Substitutions in a nanobody designed against a Sphingomonas BrnT family toxin

The target is a BrnT family toxin from Sphingomonas.

Target sequence: MEIEFDPAKRLLTLTDRRLDFLDAPRLFESRSLTVVDDRIDYGEERFVSYGFIDAIAIALVWTDREGVMRIISMRKMHIEEIQYVGLD

Starting nanobody, numbered sequentially along the chain: QVQLVESGGGLVQAGGSLRLSCAASGSTFSILDIGWYRQAPGKQRDFLAVITSEGSTNYADSVKGRFTISRDNAKNTAYLQMNSLKVEDTAVYYCAAGYEGGPILIYWGQGTQVTVSS

Modelled complex:
């Protein structure tokens, strides 16, 4: 799976959240849910994927750019999100 | 856990204004994305407006220019300012919330009735 991202955003996420954008493809190695985020007009289609990396529940925001997954943001899911989406 | 309570609904004449409030209880308001929806009798629930935790907004075409969504994180409250109200705006208005960055709505208020008379 080919990915791209803003290197500065990757560093901030790694530093502040201890999550690495380079790990994003691993979210799709187990049960996950992907939804389209159409609440805001981002100028391109934006997706949010809910899944697990190393047993940590993750919400991943990304877009497709010509077959490359562009990682926008990555955070831990809140417990209420995990319960709502039923991945636990 | 978050609870949402709407207020500010009521009876108003066409052309008038109302401000709805969505008060959140809980310690997580600043990381919520907040939306407003409405449902008229016999109709589906319609999206009206959203404000993200970072302050970005979007509106349904039917209300753009008349409605303004805002938030006050210090008061744990979101608002919907409704101007130039029309009879077709008559509905139950709901606020809803999900966690930042995600489109999934987890929390819903009980609704507040808005009735616009001609």
């Amino acid at each position: 799976m080919e990915i791209e991202f803003d290197p500065a955003k990757r560093l901030l996420t790694l530093t502040d959240r201890r999550l690495d954008f380079l790990d994003a493809p691993r979210l799709f190695e187990s049960r996950s849910l992907t939804v389209v985020d159409d609440r805001i007009d981002y100028g391109e289609e934006r997706f949010v994927s809910y899944g697990f990396i190393d047993a940590i529940a993750i919400a991943l925001v990304w877009t497709d750019r010509e077959g490359v997954m562009r990682i926008i943001s990555m955070r831990k899911m809140h417990i209420e999100e995990i319960q709502y989406v039923g991945l636990d | 856990q978050v609870q949402l309570v709407e207020s500010g609904g009521g009876l108003v004449q066409a052309g008038g204004s109302l401000r709805l409030s969505c008060a959140a209880s809980g310690s997580t308001f600043s990381i919520l994305d907040i939306g407003w929806y409405r449902q008229a009798p016999g109709k589906q629930r319609d999206f009206l407006a959203v404000i993200t935790s970072e302050g970005s907004t979007n509106y349904a075409d039917s209300v753009k220019g008349r409605f303004t969504i805002s938030r006050d994180n210090a008061k744990n409250t979101a608002y919907l300012q409704m101007n130039s109200l029309k009879v077709e705006d008559t509905a139950v208005y709901y606020c809803a919330a999900g966690y930042e960055g995600g489109p999934i709505l987890i929390y819903w208020g009980q609704g507040t009735q808005v009735t616009v008379s001609s």

All structures and binding effects described here are predicted by computation, and none has been measured.

The first trial substitutes T to W at position 57, in the nanobody's CDR2, where the threonine only grazes the target's I40. The substitution is computed to be favorable. The tryptophan makes no more than the same marginal contact, so the contacts do not explain the gain. The W57 design becomes the template, the best design so far, on which each new substitution is made and against which it is judged.

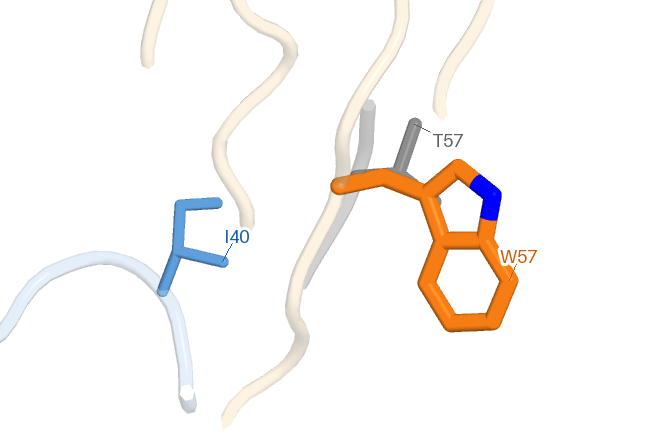
T to W at position 57 beside the target's I40, with the old side chain in gray, the new one in orange and target residues in blue. Here and below, any dashes link polar atoms that lie close in one sampled model; the discussion ignores those that don't recur across predictions.

The next trial changes Y to T at position 99, in CDR3. The tyrosine lies against the target's H78, E80 and E81 and forms a hydrogen bond with E80. This change is computed to be strongly unfavorable, and the template is kept. No reliable pose is found for the variant. Threonine retains a hydroxyl group, but it probably lacks the reach and the broad ring face needed to span these residues.

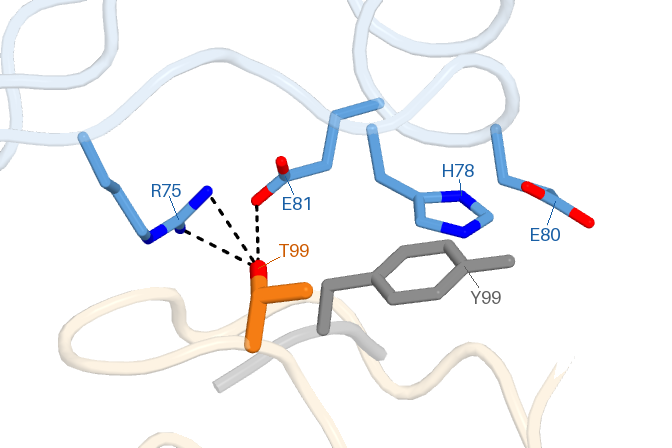
Y to T at position 99, with the target's R75, H78, E80 and E81.

Further along CDR3, I106 rests on the target's helical residues E81 and Y84. Substituting I to Y at position 106 is computed to be highly unfavorable. The tyrosine touches both residues and adds E80, but the binder's I104 loses its contact with the target's Y50. The larger ring may unsettle the neighboring part of the loop, a cost that extra contact at one position does not repay.

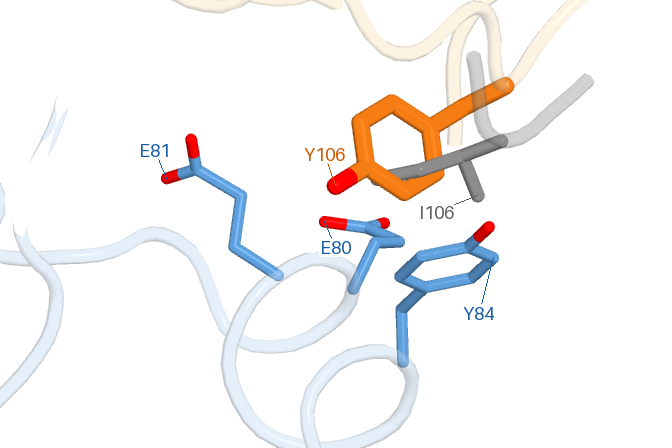
I to Y at position 106, with the target's E80, E81 and Y84.

G102, also in CDR3, forms a hydrogen bond to the target's R39 through its own backbone. A trial of G to R at position 102 gives a result computed to be very unfavorable. The arginine forms a salt bridge with the target's D38, lies against V35 and D37, and hydrogen-bonds to the backbone of V36, while its own backbone bonds to Y50 instead of R39. The whole pose shifts, and the binder's V50, Y99 and P103 lose packing against R39, E80 and V35, respectively. The long side chain seems to find its partners only by displacing the established interface.

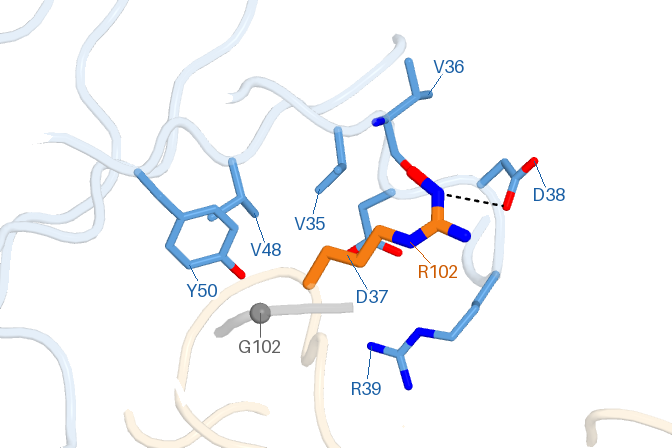
G to R at position 102, with the target's V35 to R39, V48 and Y50.

Another trial substitutes I to E at position 106, replacing the hydrocarbon side chain that sits on the target's E81 and Y84. The effect is computed to be strongly unfavorable, and the variant has no dependable pose. A carboxylate here would lie near the target's E80 and E81, so charge repulsion may add to the loss of nonpolar packing.

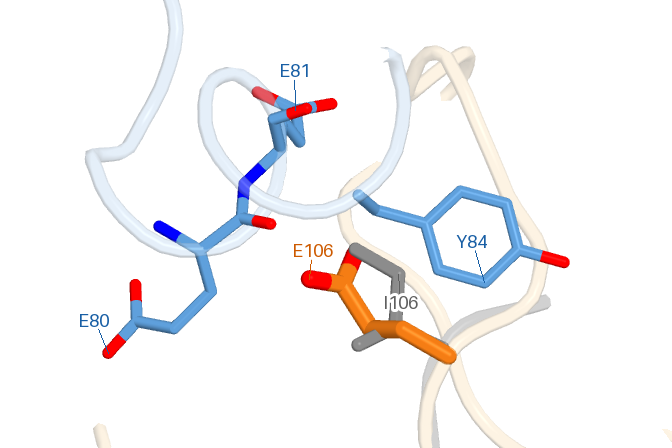
I to E at position 106, with the variant laid onto the earlier design's pose beside the target's E80, E81 and Y84.

The substitution G to N at position 102 places an amide side chain on the residue whose backbone bonds to the target's R39. It is computed to be unfavorable by a wide margin. The asparagine packs against the target's Y50 and hydrogen-bonds to Y50 and E81, but the backbone bond to R39 is gone. Arginine forfeits the same bond, which suggests that side chains of this size or larger push the loop out of position.

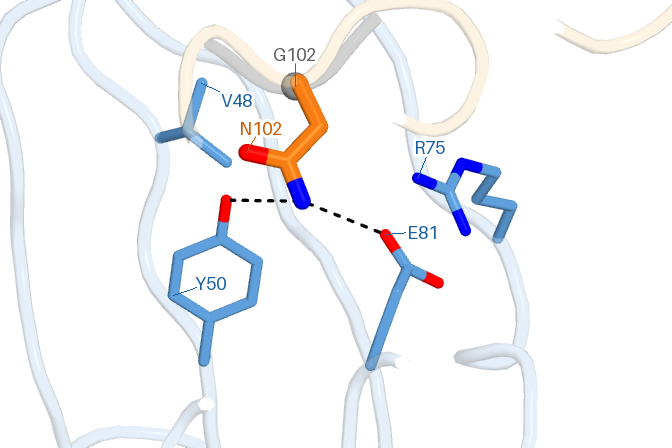
G to N at position 102, with the target's V48, Y50, R75 and E81.

At the end of CDR3, Y107 lies against the target's E80. Changing Y to R at position 107 is computed to be unfavorable. The arginine does form a salt bridge with E80, and the backbone of the binder's V2 gains a hydrogen bond to the same residue. Ion pairs exposed to water often contribute little, and this one apparently fails to make up for the lost aromatic ring.

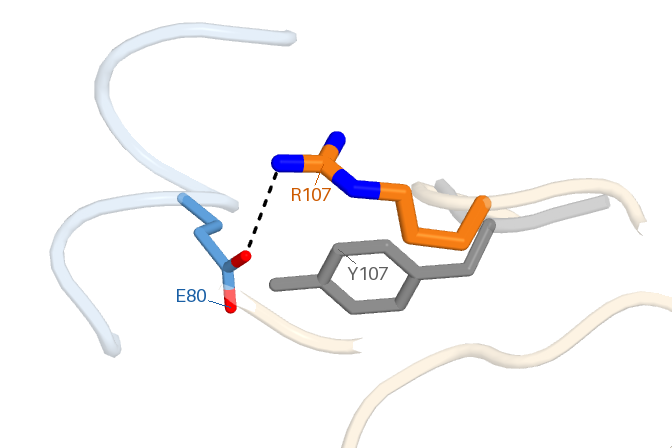
Y to R at position 107, with the target's E80.

In CDR2, N58 hydrogen-bonds to the backbone of the target's R39 and touches I40. The trial of N to D at position 58 keeps the shape of the side chain while adding a charge, and it is computed to be unfavorable. The aspartate still touches I40, but bonds to the backbone of the target's D41 instead of R39. The binder's T52 leaves I40, although its V50 gains contact there and its E100 gains contact with R75. Asparagine can donate a hydrogen bond and ionized aspartate cannot, which may be why the link to R39 is lost.

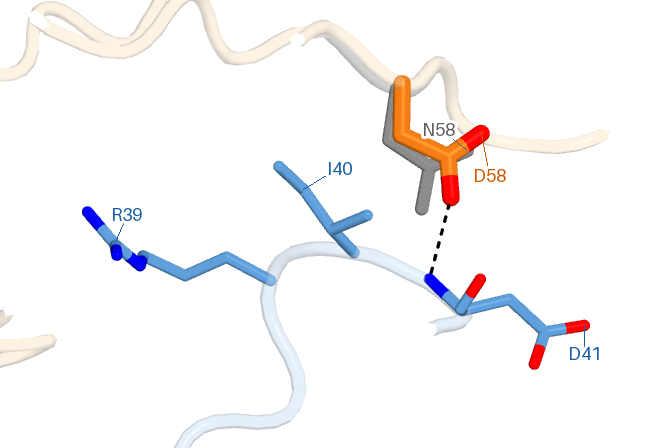
N to D at position 58, with the target's R39, I40 and D41.

Substituting Y to S at position 99 removes the ring that covers the target's H78, E80 and E81 and shortens the reach of the hydroxyl that bonds to E80. The computed effect is severely unfavorable. As with threonine, no trustworthy pose emerges, supporting the inference that a short polar side chain cannot stand in for this tyrosine.

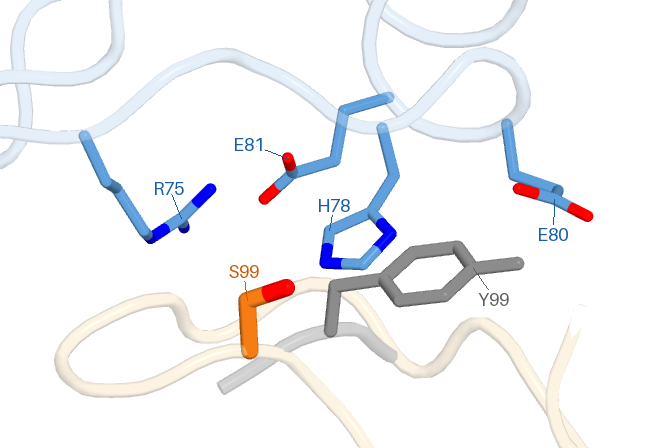
Y to S at position 99, with the target's R75, H78, E80 and E81.

The following trial substitutes G to S at position 102, where the glycine's contact is its backbone hydrogen bond to the target's R39. This substitution is computed to be favorable. Serine preserves that bond and adds one to the target's Y50, while the binder's Y99 stops packing against E80 but remains hydrogen-bonded to it. Asparagine also reaches Y50, so the likely distinction is that serine is small enough to do so without giving up R39. The template now carries both W57 and S102.

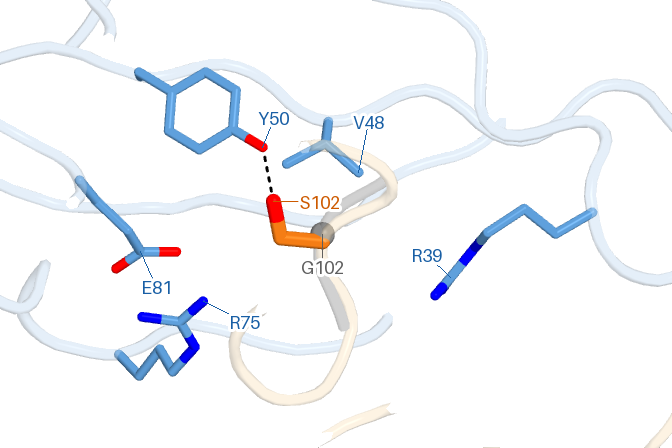
G to S at position 102, with the target's R39, V48, Y50, R75 and E81.

G98, near the start of CDR3, has no consistent contact with the target. Changing G to I at position 98 is computed to be highly unfavorable. The isoleucine meets the target's I40 in a shifted pose, in which the binder's F47 touches I40 and D41 and its D33 bonds to Y42. The target's R39 loses its salt bridge with D33 and its packing against the binder's D33 and V50. The glycine may matter for the space it leaves or the loop shape it allows.

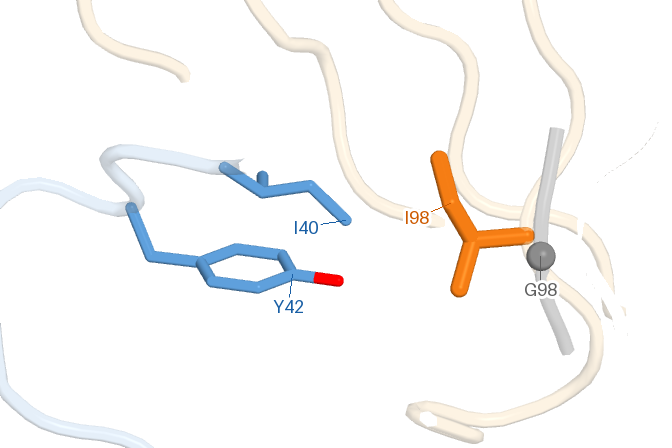
G to I at position 98, with the old binder laid onto the new pose beside the target's I40 and Y42.

In the current template, the binder's I106 lies against the target's E80 and E81. The substitution I to R at position 106 brings a positive charge to these acidic residues. It is computed to be very unfavorable, and the variant cannot be placed on the target with confidence. Since tyrosine and glutamate also fare poorly, the position appears to depend on a compact nonpolar shape more than on complementary charge.

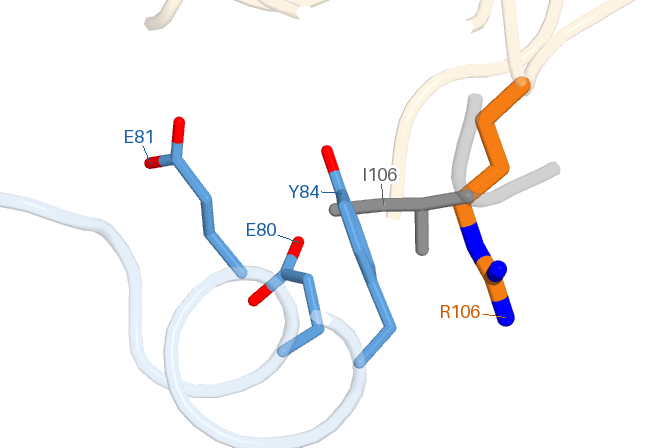
I to R at position 106, with the target's E80, E81 and Y84.

In CDR1, I31 just brushes the target's H78. A trial of I to L at position 31 is computed to be essentially neutral, and the template keeps its isoleucine. Leucine touches H78 just as lightly. Elsewhere the binder's E100 gains packing and a salt bridge with R75, and Y99 takes over from I106 in packing against E80. Exchanging similar side chains at the rim of the interface seems to matter little.

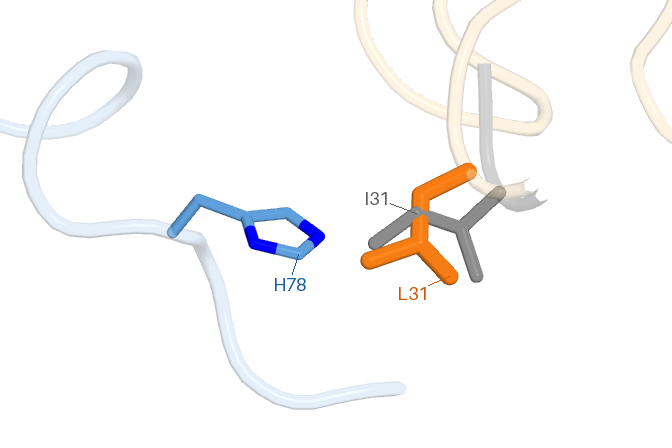
I to L at position 31, with the target's H78.

The substitution Y to T at position 99 is tried again, now with S102 present and the tyrosine resting on the target's H78 and E81 and bonding to E80. Once more it is computed to be strongly unfavorable. This time there is a pose to inspect: threonine touches H78 and hydrogen-bonds to R75 and E81, but has no bond to E80, and the binder's N58 loses contact with I40. The new polar contacts appear to be a poor exchange for the ring's coverage and reach.

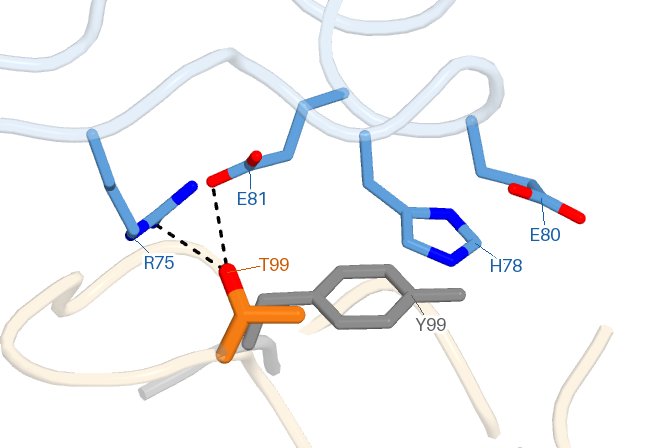
Y to T at position 99 in the template carrying S102, with the target's R75, H78, E80 and E81.

S56, in CDR2, touches the target's I40. Substituting S to M at position 56 has a computed effect that is close to neutral, so serine stays. Methionine retains the contact with I40 and extends to the target's Y42. The added packing may be offset by the cost of ordering a long, flexible side chain.

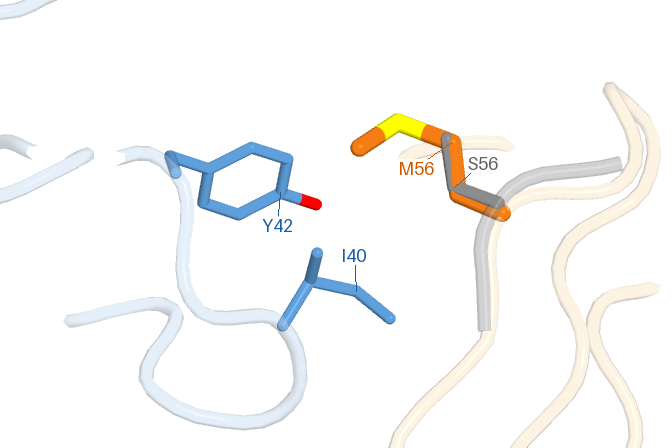
S to M at position 56, with the target's I40 and Y42.

P103, in the middle of CDR3, nestles among the target's V35, D37, R39 and V48. Replacing it, P to K at position 103, is computed to be highly unfavorable. Lysine forms a salt bridge with the target's D38 and still touches R39, but leaves the valines and D37. The binder's E100 gains a bond to S73, while its V50 loses contact with R39 and its I104 with the target's Y50. Proline probably both fills a partly nonpolar hollow and stiffens the loop, and lysine is poorly suited to either role.

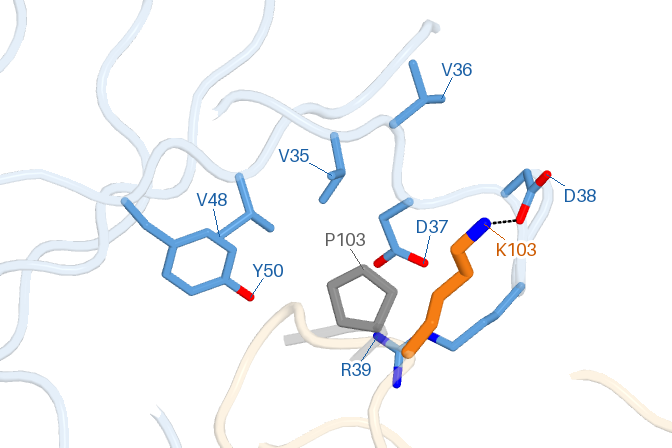
P to K at position 103, with the target's V35 to R39, V48 and Y50.

A further trial changes N to Y at position 58, removing the amide that bonds to the backbone of the target's R39 and touches I40. The outcome is computed to be strongly unfavorable. Tyrosine keeps only the contact with I40. The binder's D33 and V50 stop packing against R39 and its T52 leaves I40, despite some new packing by V50, Y99 and E100. The bulky ring seems to compound the loss of the hydrogen bond by disturbing the residues around R39.

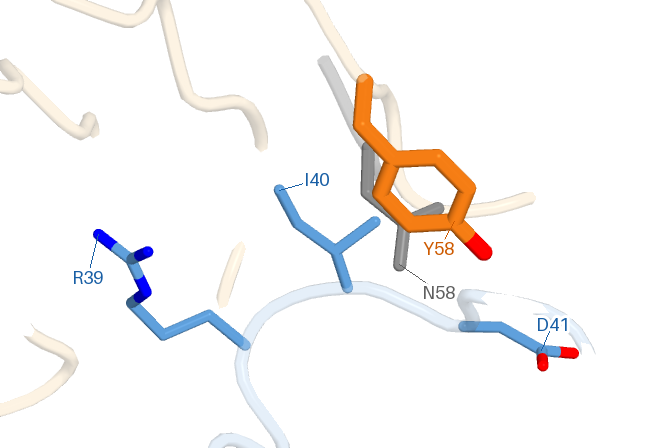
N to Y at position 58, with the target's R39, I40 and D41.

The substitution N to T at position 58 puts a shorter polar side chain where asparagine meets the target's R39 backbone and I40. This is computed to be unfavorable. Threonine touches I40 but makes no bond to R39. The binder's T52 and S56 lose contact with I40 and its D33 packing against R39, while Y99 and E100 gain packing on E80 and R75. Every replacement tried here loses the bond to R39, suggesting that asparagine's length and donor group help hold CDR2 against this target loop.

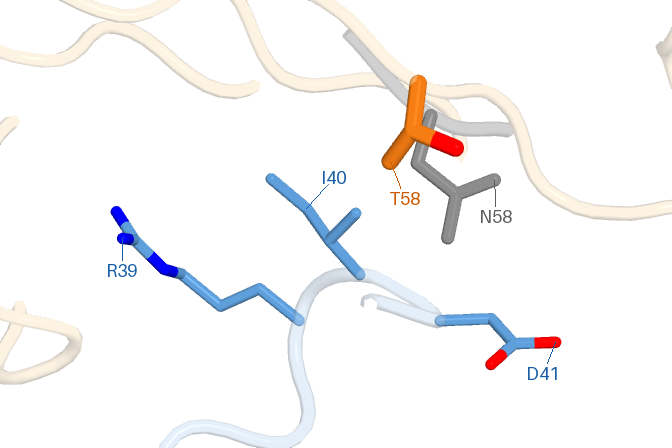
N to T at position 58, with the target's R39, I40 and D41.

A trial of I to T at position 31 makes the side chain that skims the target's H78 smaller and more polar. It is computed to be about neutral, and the template is unchanged. Threonine has no lasting contact with the target, while the binder's E100 gains packing and a salt bridge with R75 and a hydrogen bond to H78. Together with the leucine result, this suggests that position 31 contributes little.

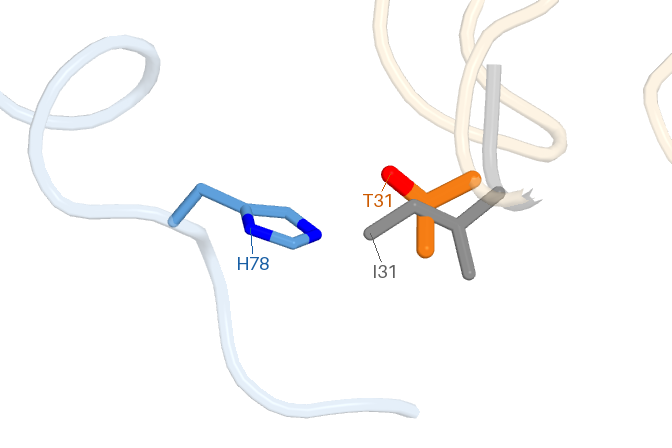
I to T at position 31, with the target's H78.

The best design overall carries T to W at position 57 and G to S at position 102. Its interface is predicted with confidence, and it is computed to be far more favorable than the starting nanobody.

Final sequence: QVQLVESGGGLVQAGGSLRLSCAASGSTFSILDIGWYRQAPGKQRDFLAVITSEGSWNYADSVKGRFTISRDNAKNTAYLQMNSLKVEDTAVYYCAAGYEGSPILIYWGQGTQVTVSS

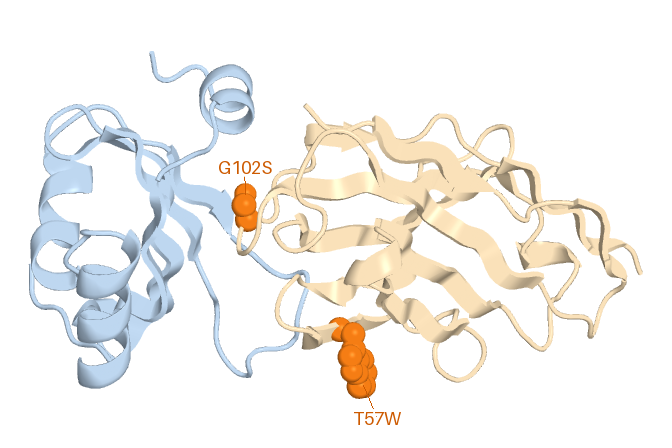
The final complex, with the target in pale blue, the binder in pale orange and the side chains that differ from the start as orange spheres.

The predictions favor a binder that holds both the target's loop at R39 and I40 and its helical surface around E80, E81 and Y84. At the loop, the binder's D33 pairs with R39, asparagine at 58 bonds to the R39 backbone, and V50, T52 and S56 supply packing. Tryptophan is favored at 57 for reasons the contacts leave unexplained. In CDR3, the preferred residues are glycine at 98, a small serine at 102 that bonds to both R39 and the target's Y50, and proline at 103 against V35 and V48, with I104 on the target's Y50 and Y84. The helical surface is best met by tyrosines at 99 and 107 and a compact, nonpolar isoleucine at 106.

The predictions tolerate the changes tried at positions 31 and 56. They weigh against bulk at 58, 98, 102 and 106, short side chains at 99, and charges introduced at 58, 102, 103, 106 or 107, even where a salt bridge forms. On this target, a new contact is predicted to help mainly when it leaves the existing hold on R39 and the fit of CDR3 intact.